# Reading a Nanobody Interface, One Mutation at a Time

What are we trying to bind? The target is a DUF551 domain-containing protein from Morganellaceae, and "DUF" marks a domain of unknown function. The binder is a nanobody, a single antibody domain that makes much of its contact through three loops, CDR1 to CDR3.

Target sequence: MQGANWVKCSEKNPERVKFILFYAGGETHAGWMLEEGCGFYSIKISKWFDYSDVTYWCDLPLPPTPEGE

Starting nanobody sequence: DVQLVESGGGLVQAGGSLGLSCAASGTTDNILAVGWYRQAPGKQREMVATSPRGGPDKYADSAKGRFTISRDNAKNTVYLQMNSLKPEDTAVYYCNYVRIVSPTRAADYWGQGTQVTVSS

Modelled complex:
Amino acid sequence: MQGANWVKCSEKNPERVKFILFYAGGETHAGWMLEEGCGFYSIKISKWFDYSDVTYWCDLPLPPTPEGE
Amino acid sequence: DVQLVESGGGLVQAGGSLGLSCAASGTTDNILAVGWYRQAPGKQREMVATSPRGGPDKYADSAKGRFTISRDNAKNTVYLQMNSLKPEDTAVYYCNYVRIVSPTRAADYWGQGTQVTVSS
């Protein structure tokens, strides 16, 4: 589940409430960012990482089928 | 499928207090966060307070120590208590729910807003 275009959080934040991959705690996670104050929510572990604990994020590649209905 | 209705706004003098309510109806399961945002004329909407699932409540610097977010899950209602109001708090206040709707999708829900006007 790793995307091709990893972005440093110091350079650009992901869109609010967009499904993304992010790197935290030595692992790749999938989930969402709300605001910097909320941080990033990981589906895998069902908890938040502080914004400062996340170094990189990327969009997921879209499949050929329409998932964003 | 989630409808949010804010109430409690109005005109108040600086130093005063207001309590806002946001009643939610429809499908209100699997909520990732609830929050209050505001938008003053000519400005972008900004976070005021948010209550993320499983984490501590968060506040914008401008609201810390003056505003308190709270919830009544039995009534599907979220509140914002605003104290020590300042003219710069004048804005339309919106409540927000973020609901996980599938393993890879969350949905953003917004109310119609309630006007808060703080006179000097």

Both chains are numbered sequentially from their first residue, not by an antibody scheme. Every structure and every shift in binding described here is computed, not measured, so whether any of these nanobodies really binds is unknown.

What does the site look like? On the target, the aromatic residues W32, Y41 and W48 offer broad, greasy surfaces, with L34 nearby. V17 and F19 add more hydrophobic surface, while G37 and C38 sit in a loop. R16 brings a positive charge and E35 a negative one. Against this, the starting nanobody sets L32 from CDR1, several CDR2 residues, a long CDR3, and Y37 and M47 from its framework. Y37 hydrogen-bonds to the target's R16 and E35.

Each mutation below is made on the parent sequence, the best design so far, and is carried forward only if it is predicted to improve on it.

## N96A, I100N and D108S

All three positions lie in the nanobody's CDR3. In the parent sequence, N96 hydrogen-bonds to the target's R16, D108 forms a salt bridge with that same arginine, and I100 packs on W32. Would you call the triple variant a gain or a loss for binding?

Seemingly a loss, and a large one by prediction; the parent sequence stays. The model finds no reliable placement for the variant, so there are no new contacts to read. A likely reason is that R16 loses polar and charged partners while W32 loses a greasy one, though the trial cannot say which mutation matters most.

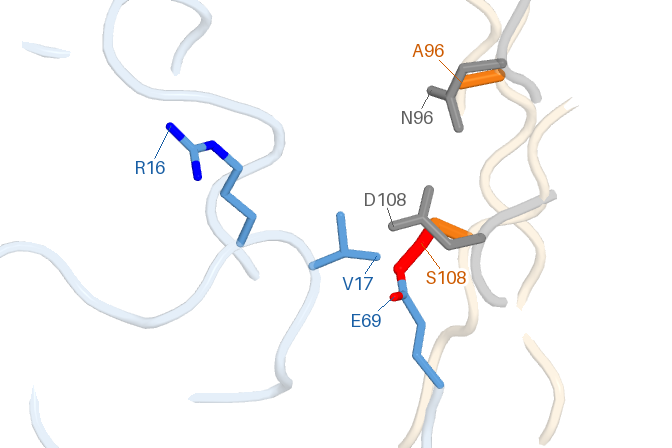
Close-up of D108S and N96A near target residues R16, V17 and E69, with the old side chains gray, the new ones orange and the target blue. Here and below, any dashes link polar atoms that lie close in one sampled model; the text follows the consensus of the predictions, so the two can differ.

## V98D and T104M

Still in CDR3, V98 packs on the target's V17 and L34, and T104 packs on F19. If we swap in both mutations, does the binder hold onto the target any differently?

Yes, it is predicted to lose hold badly, and neither mutation is kept. Again no trustworthy pose emerges. Aspartate would bring a negative charge to a hydrophobic spot, which probably hurts, but T104M changes alongside it and its share is unknown.

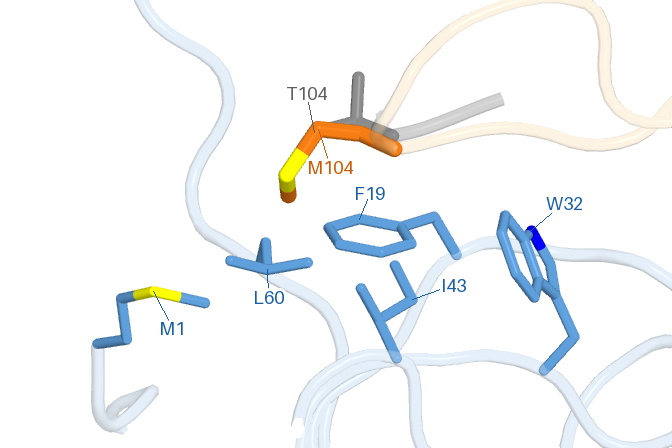
Close-up of T104M, laid onto the earlier design's pose, near target residues M1, F19, W32, I43 and L60.

## T104L and R105K

What if T104 becomes leucine instead? In the parent sequence it rests on F19, while its neighbor R105 only grazes W32. Does the pair T104L and R105K improve binding to the target?

No, the prediction is roughly neutral, so the parent sequence is unchanged. L104 still packs on F19, and K105 stays at the fringe of W32. Both positions keep their old contacts, and K105 keeps the positive charge, which fits the lack of change.

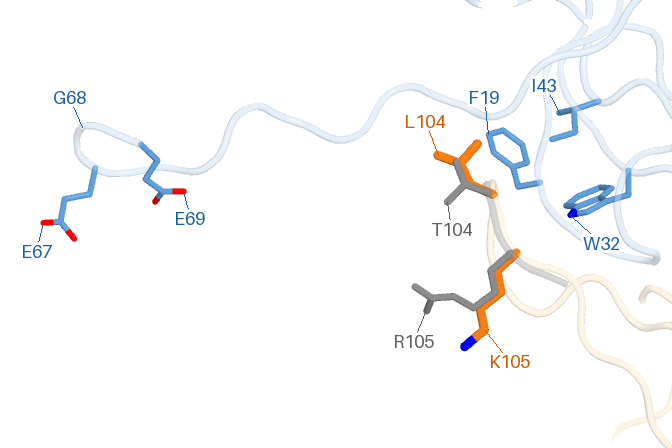
Close-up of T104L and R105K near target residues F19, W32, I43, E67, G68 and E69.

## K58N

Now to CDR2, where K58's side chain hydrogen-bonds to the backbone of the target's G37 and packs on G37 and C38. How would binding shift if the binder took on K58N?

It would probably not shift, and K58 stays. The shorter N58 keeps only the packing on C38. Elsewhere, P52 picks up packing on L34, while R53 loses a hydrogen bond to Y41. The lysine's contacts with G37 seem to count for little here, perhaps because other contacts compensate.

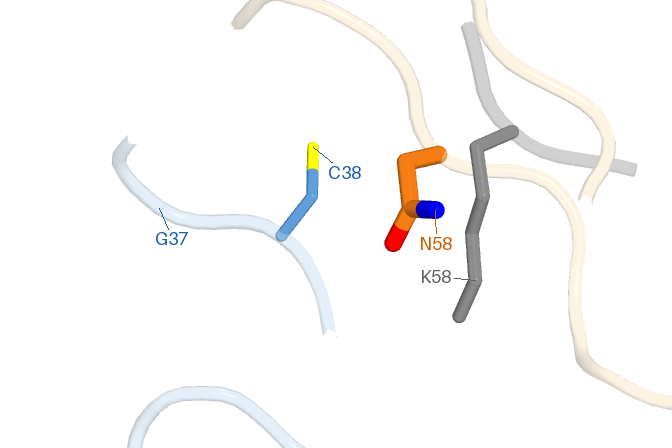
Close-up of K58N near target residues G37 and C38.

## D108K

D108 in CDR3 forms a salt bridge with the target's R16. Here it changes alone, to lysine. In your view, is that a gain or a loss?

Seemingly a loss: binding is predicted to be worse, and D108 is retained. No dependable pose remains. The likely reason is charge, since lysine puts a positive group where a negative one had faced the positive R16.

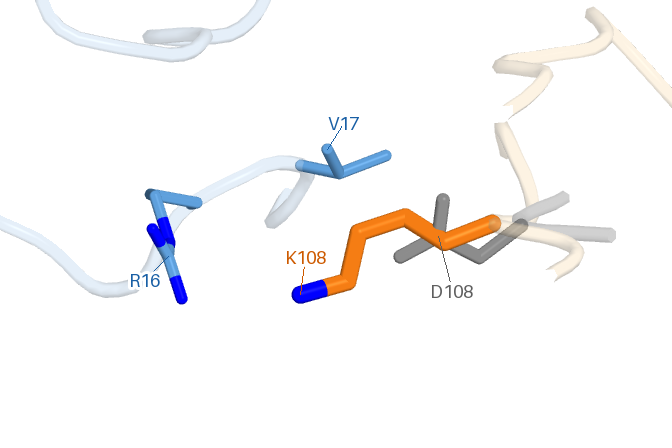
Close-up of D108K near target residues R16 and V17.

## R53E, G55L and D108E

What if position 108 keeps its negative charge but grows longer? This trial also changes two CDR2 residues: R53, which hydrogen-bonds to Y41 and, through its backbone, to W48; and G55, which hardly reaches W48. With all three mutations, does the binder hold on any differently?

Not really; the prediction is about the same, and none is carried forward. E108 keeps the salt bridge with R16 and also packs on V17. L55 now packs on W48, and E53 keeps the backbone hydrogen bond, but N96 loses its bond to R16. These gains and losses may simply offset each other.

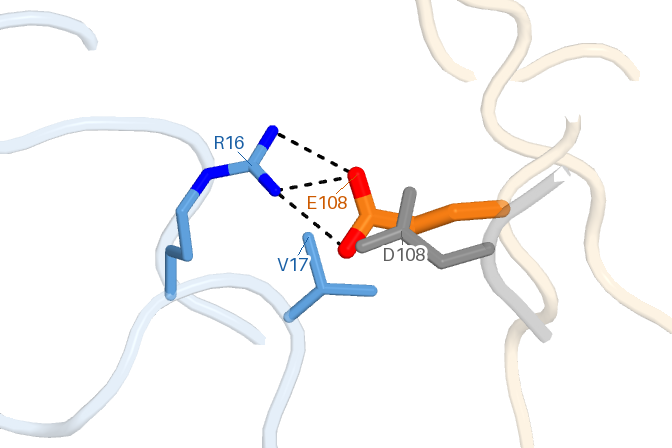
Close-up of D108E near target residues R16 and V17.

## L32F, G55R and R105Q

L32 in CDR1 packs on three target aromatics, W32, Y41 and W48. G55 and R105 make only marginal contact. Does changing all three improve binding?

No, it is predicted to be roughly neutral, and the parent sequence stands. F32 packs on the same three aromatics. R55 gains a salt bridge with D50, a hydrogen bond to the backbone of C38 and packing on W48, while Q105 has no steady contact and R53 loses its bond to Y41. The added contacts bring no visible benefit, and the contacts alone don't say why.

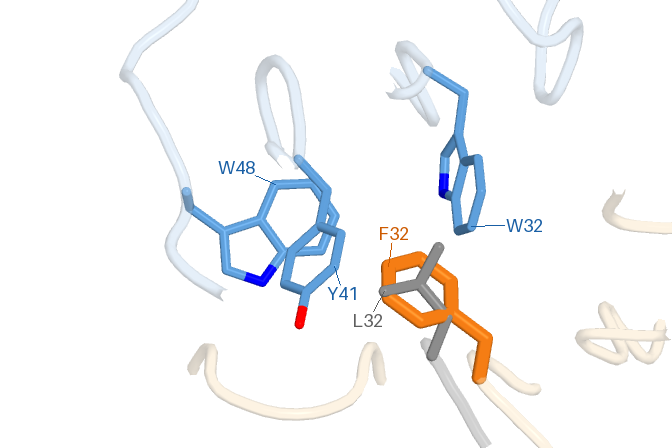
Close-up of L32F near target residues W32, Y41 and W48.

## R53I and R105P

R53 in CDR2 offers its side chain to Y41 and its backbone to W48; R105 in CDR3 skims W32. How would binding shift with isoleucine at 53 and proline at 105?

It would probably not shift, so both arginines remain. I53 cannot replace the side-chain hydrogen bond to Y41, but its backbone still bonds to W48. P105 stays marginal. Meanwhile T50 and P52 pack on L34, and K58 forms a salt bridge with D50, which may make up for the loss.

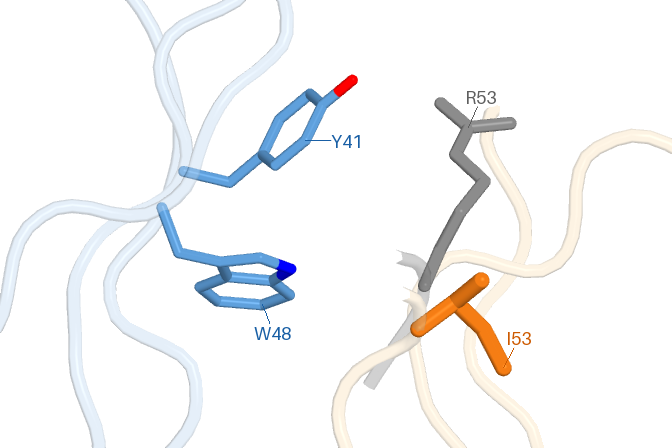
Close-up of R53I near target residues Y41 and W48.

## L32W

Return to L32, packed among W32, Y41 and W48. Tryptophan is aromatic too, and larger still. Would you say L32W is a gain or a loss?

Seemingly a loss, as binding is predicted to worsen; L32 stays. Yet W32 of the binder packs on the same three target residues, T50 adds packing on L34, and K58 gains a salt bridge with D50. R53 does lose its bond to Y41, but other variants lose that without a predicted penalty. Perhaps the extra bulk fits poorly, though the contacts do not show it.

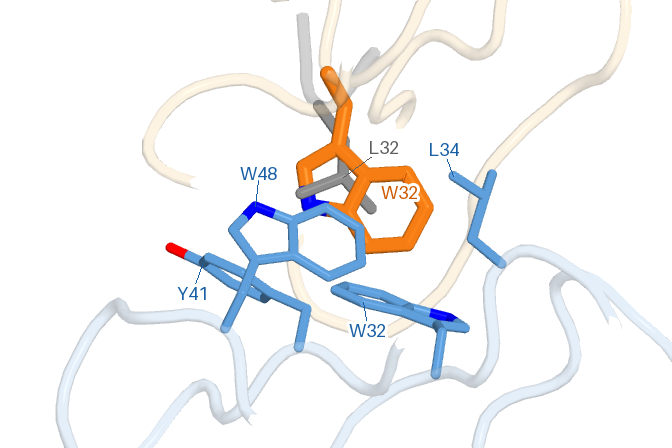
Close-up of L32W near target residues W32, L34, Y41 and W48.

## K58I

K58 in CDR2 still bonds to the backbone of G37 and packs on G37 and C38. If a greasy isoleucine replaces it, does the binder hold on any differently?

Not really; it is predicted to perform about the same, and lysine is kept. I58 packs on C38 but loses both contacts with G37. As with asparagine, the position appears tolerant.

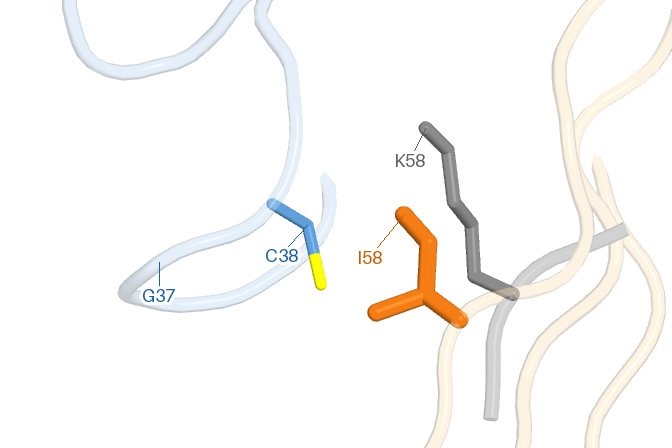
Close-up of K58I near target residues G37 and C38.

## G55S and P103T

Neither residue does much in the parent sequence: G55 in CDR2 lies at the edge of W48, and P103 in CDR3 brushes F19, W32 and I43. Does this pair improve binding to the target?

Yes, the prediction is better, and both mutations join the parent sequence. The new side chains remain just as marginal. Elsewhere, the framework residue W110 now packs on R16, while K58 gives up its packing on C38. These contacts hardly explain the gain, and the trial cannot divide credit between the two mutations.

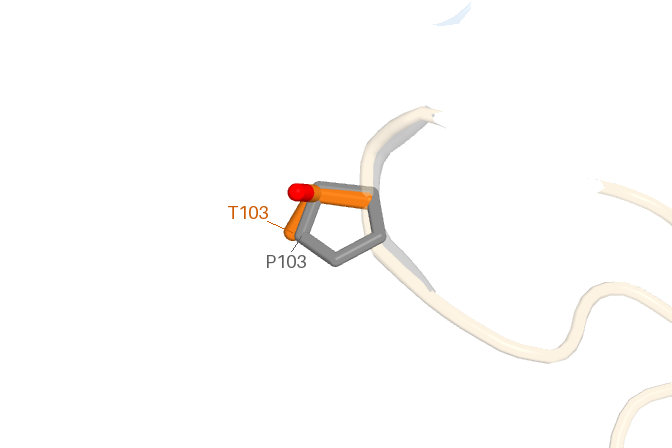
Close-up of P103T, with no target residue close enough to be drawn.

## A106S

A106 in CDR3 is a small residue packed on the target's W32. Serine is only slightly larger, but polar. How would binding shift if the binder took on A106S?

It would likely weaken, according to the prediction, so alanine stays. Surprisingly, S106 keeps the packing and adds a hydrogen bond to W32, and K58 regains C38. The contacts don't explain this loss: a new hydrogen bond is no guarantee of better predicted binding.

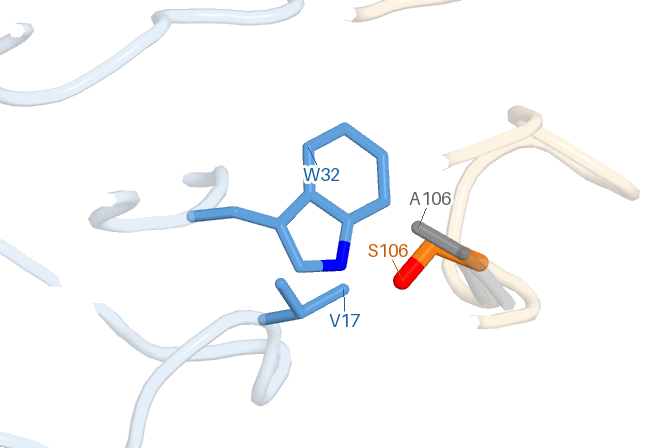
Close-up of A106S near target residues V17 and W32.

## T104S

T104 packs on F19. Serine is similar but smaller. Taken alone, is T104S a gain or a loss?

Seemingly neither; the prediction is a wash, and threonine remains. S104 still packs on F19, so this small trim leaves the listed contact intact.

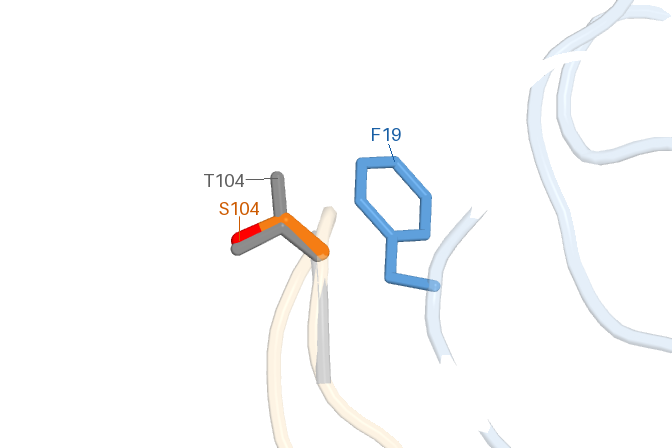
Close-up of T104S near target residue F19.

## P52R

P52 in CDR2 packs on W48, and that is its only contact in the parent sequence. Arginine is long and positively charged. If we swap it in, does the binder hold on any differently?

Yes, it is predicted to hold on better, and P52R is carried forward. R52 keeps the packing on W48, adds packing on C38, hydrogen-bonds to C38's backbone and forms a salt bridge with D50. A33 also packs on W48, and M47 on G37. Arginine's reach and its charge opposite D50 are the likely reason.

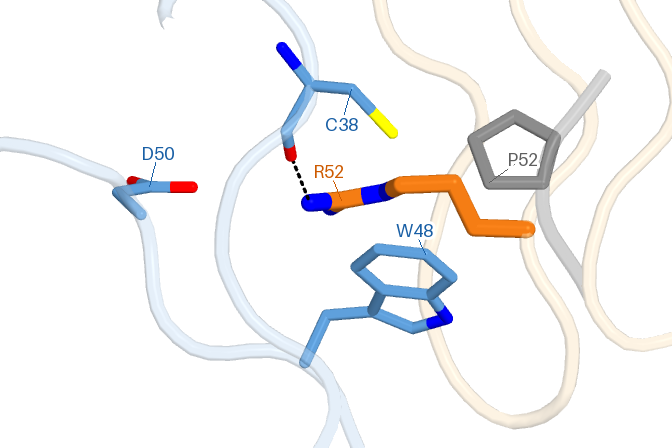
Close-up of P52R near target residues C38, W48 and D50.

## T104S and R105V

With R52 in place, T104 still packs on F19 and R105 still only skirts W32. Does changing them to serine and valine improve binding?

No, it is predicted to be roughly neutral, and neither is kept. S104 holds F19, and V105 stays as peripheral as the arginine was. Losing the charge at 105 seems to cost nothing noticeable in this pairing.

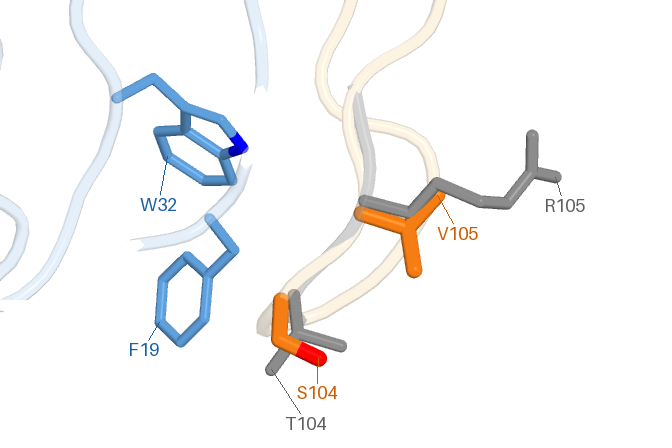
Close-up of T104S and R105V near target residues F19 and W32.

## R53V, T104S and R105V

Now add R53V to that pair. In the current parent sequence, R53 packs on Y41 and bonds to W48 through its backbone. How would binding shift?

It would probably not shift, and the parent sequence stays put. V53 has only slight contact with W48, L32 loses its packing on that residue, and S104 still packs on F19. Even with contacts lost around W48, the prediction holds steady, perhaps because the rest of the interface carries it.

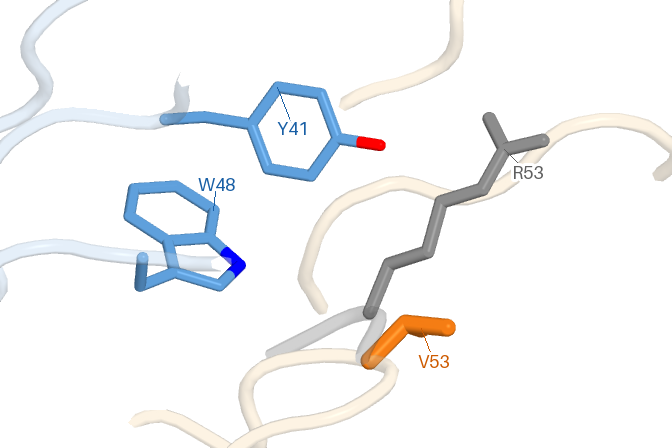
Close-up of R53V near target residues Y41 and W48.

## I100R, R105V and A107E

All three positions are in CDR3. I100 packs on W32, R105 hovers near the same residue, and A107 sits at the margin of V17. Is this triple variant a gain or a loss?

Seemingly a gain: binding is predicted to be better, and all three mutations are carried forward. R100 packs on both W32 and I43, and L32 trades its packing on W48 for a backbone hydrogen bond to it. V105 and E107 remain marginal. Arginine's greater length may help it cover more surface, but the trial does not isolate it.

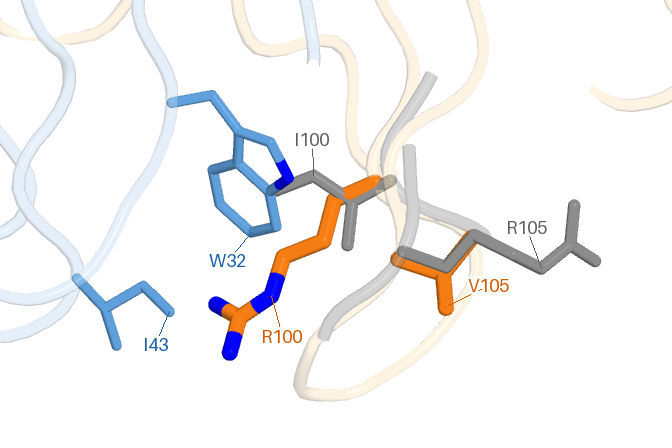
Close-up of I100R and R105V near target residues W32 and I43.

## L32R

L32 now packs on W32 and Y41 and bonds to W48 through its backbone. If arginine takes its place, does the binder hold on any differently?

Yes, it is predicted to lose hold, and leucine stays. The whole pose changes: R32 packs on G37 and C38, hydrogen-bonds to G37's backbone and forms a salt bridge with D50. Replacing a greasy side chain with a charged one probably disfavors the old place among the aromatics, and the new contacts do not seem to make up for it.

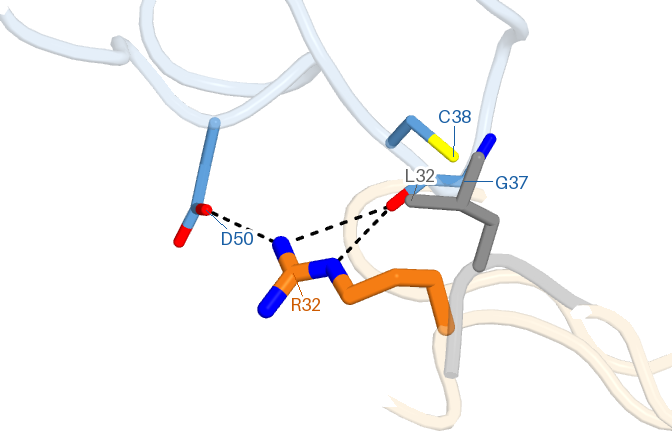
Close-up of L32R, with the old binder laid onto the new pose, near target residues G37, C38 and D50.

## R53S

In the parent sequence, R53's one listed contact is its backbone hydrogen bond to W48. Does R53S improve binding?

No, it is predicted to be roughly neutral, so R53 remains. S53 makes the same backbone bond, which suggests that the side chain itself matters little here.

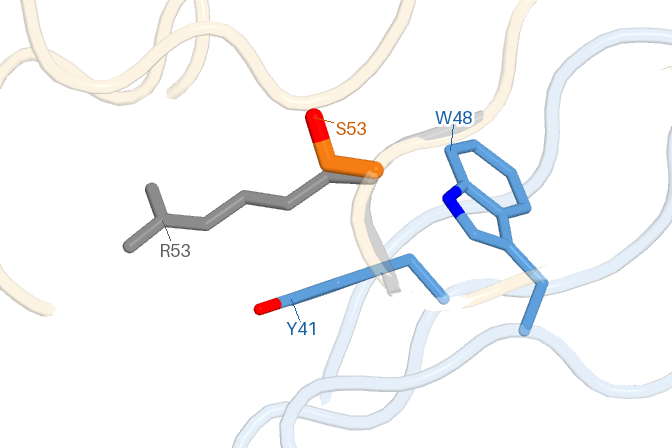
Close-up of R53S near target residues Y41 and W48.

## Where the sequence ends up

The best-ranked design carries P52R, G55S, I100R, P103T, R105V and A107E, and is predicted to bind far better than the starting nanobody.

Final nanobody sequence: DVQLVESGGGLVQAGGSLGLSCAASGTTDNILAVGWYRQAPGKQREMVATSRRGSPDKYADSAKGRFTISRDNAKNTVYLQMNSLKPEDTAVYYCNYVRRVSTTVAEDYWGQGTQVTVSS

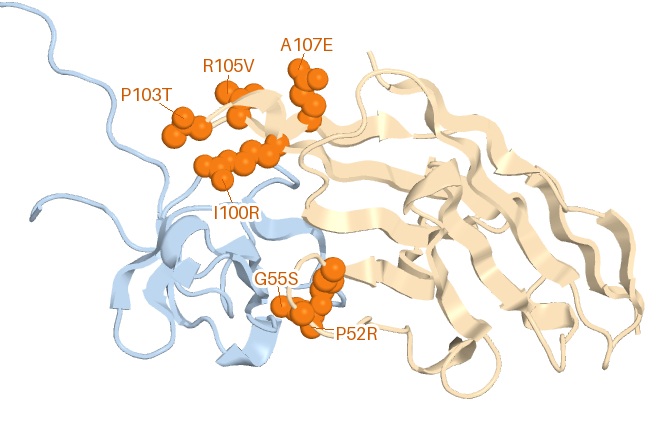
The whole final complex, with the target pale blue, the binder pale orange, and the side chains that differ from the start shown as orange spheres.

## What does this target want from a binder?

At R16, the predictions favor a negative charge from binder position 108. Aspartate keeps the salt bridge, and so does glutamate, tried only in a combination, while lysine weakens predicted binding. N96 and Y37 also bond to R16, though neither is tested alone.

Among the aromatics, position 32 favors a greasy side chain of moderate size. Leucine serves well and phenylalanine is tolerated in a combination, but tryptophan and arginine are both predicted to fare worse. Small, nonpolar A106 is best left alone beside W32. V98 suits its hydrophobic spot, and a charge there is a risk, though aspartate is tried only alongside another mutation.

Near C38 and D50, the clearest predicted gain is from arginine at position 52. Yet a salt bridge with D50 is not enough by itself: variants that newly form one from position 32, 55 or 58 show no predicted gain. Where the charge sits, and what it displaces, seems to matter.

Arginine at 100 is promising, but its benefit is not separated from that of its companions; the same caution applies to S55 and T103. Positions 53 and 58 look forgiving, as does 104 for serine, so they offer room for change more than obvious routes to a better prediction.

The broad lesson the predictions favor is to match charge at R16 and D50, keep greasy contacts on the aromatics, and not judge a mutation by its number of contacts alone.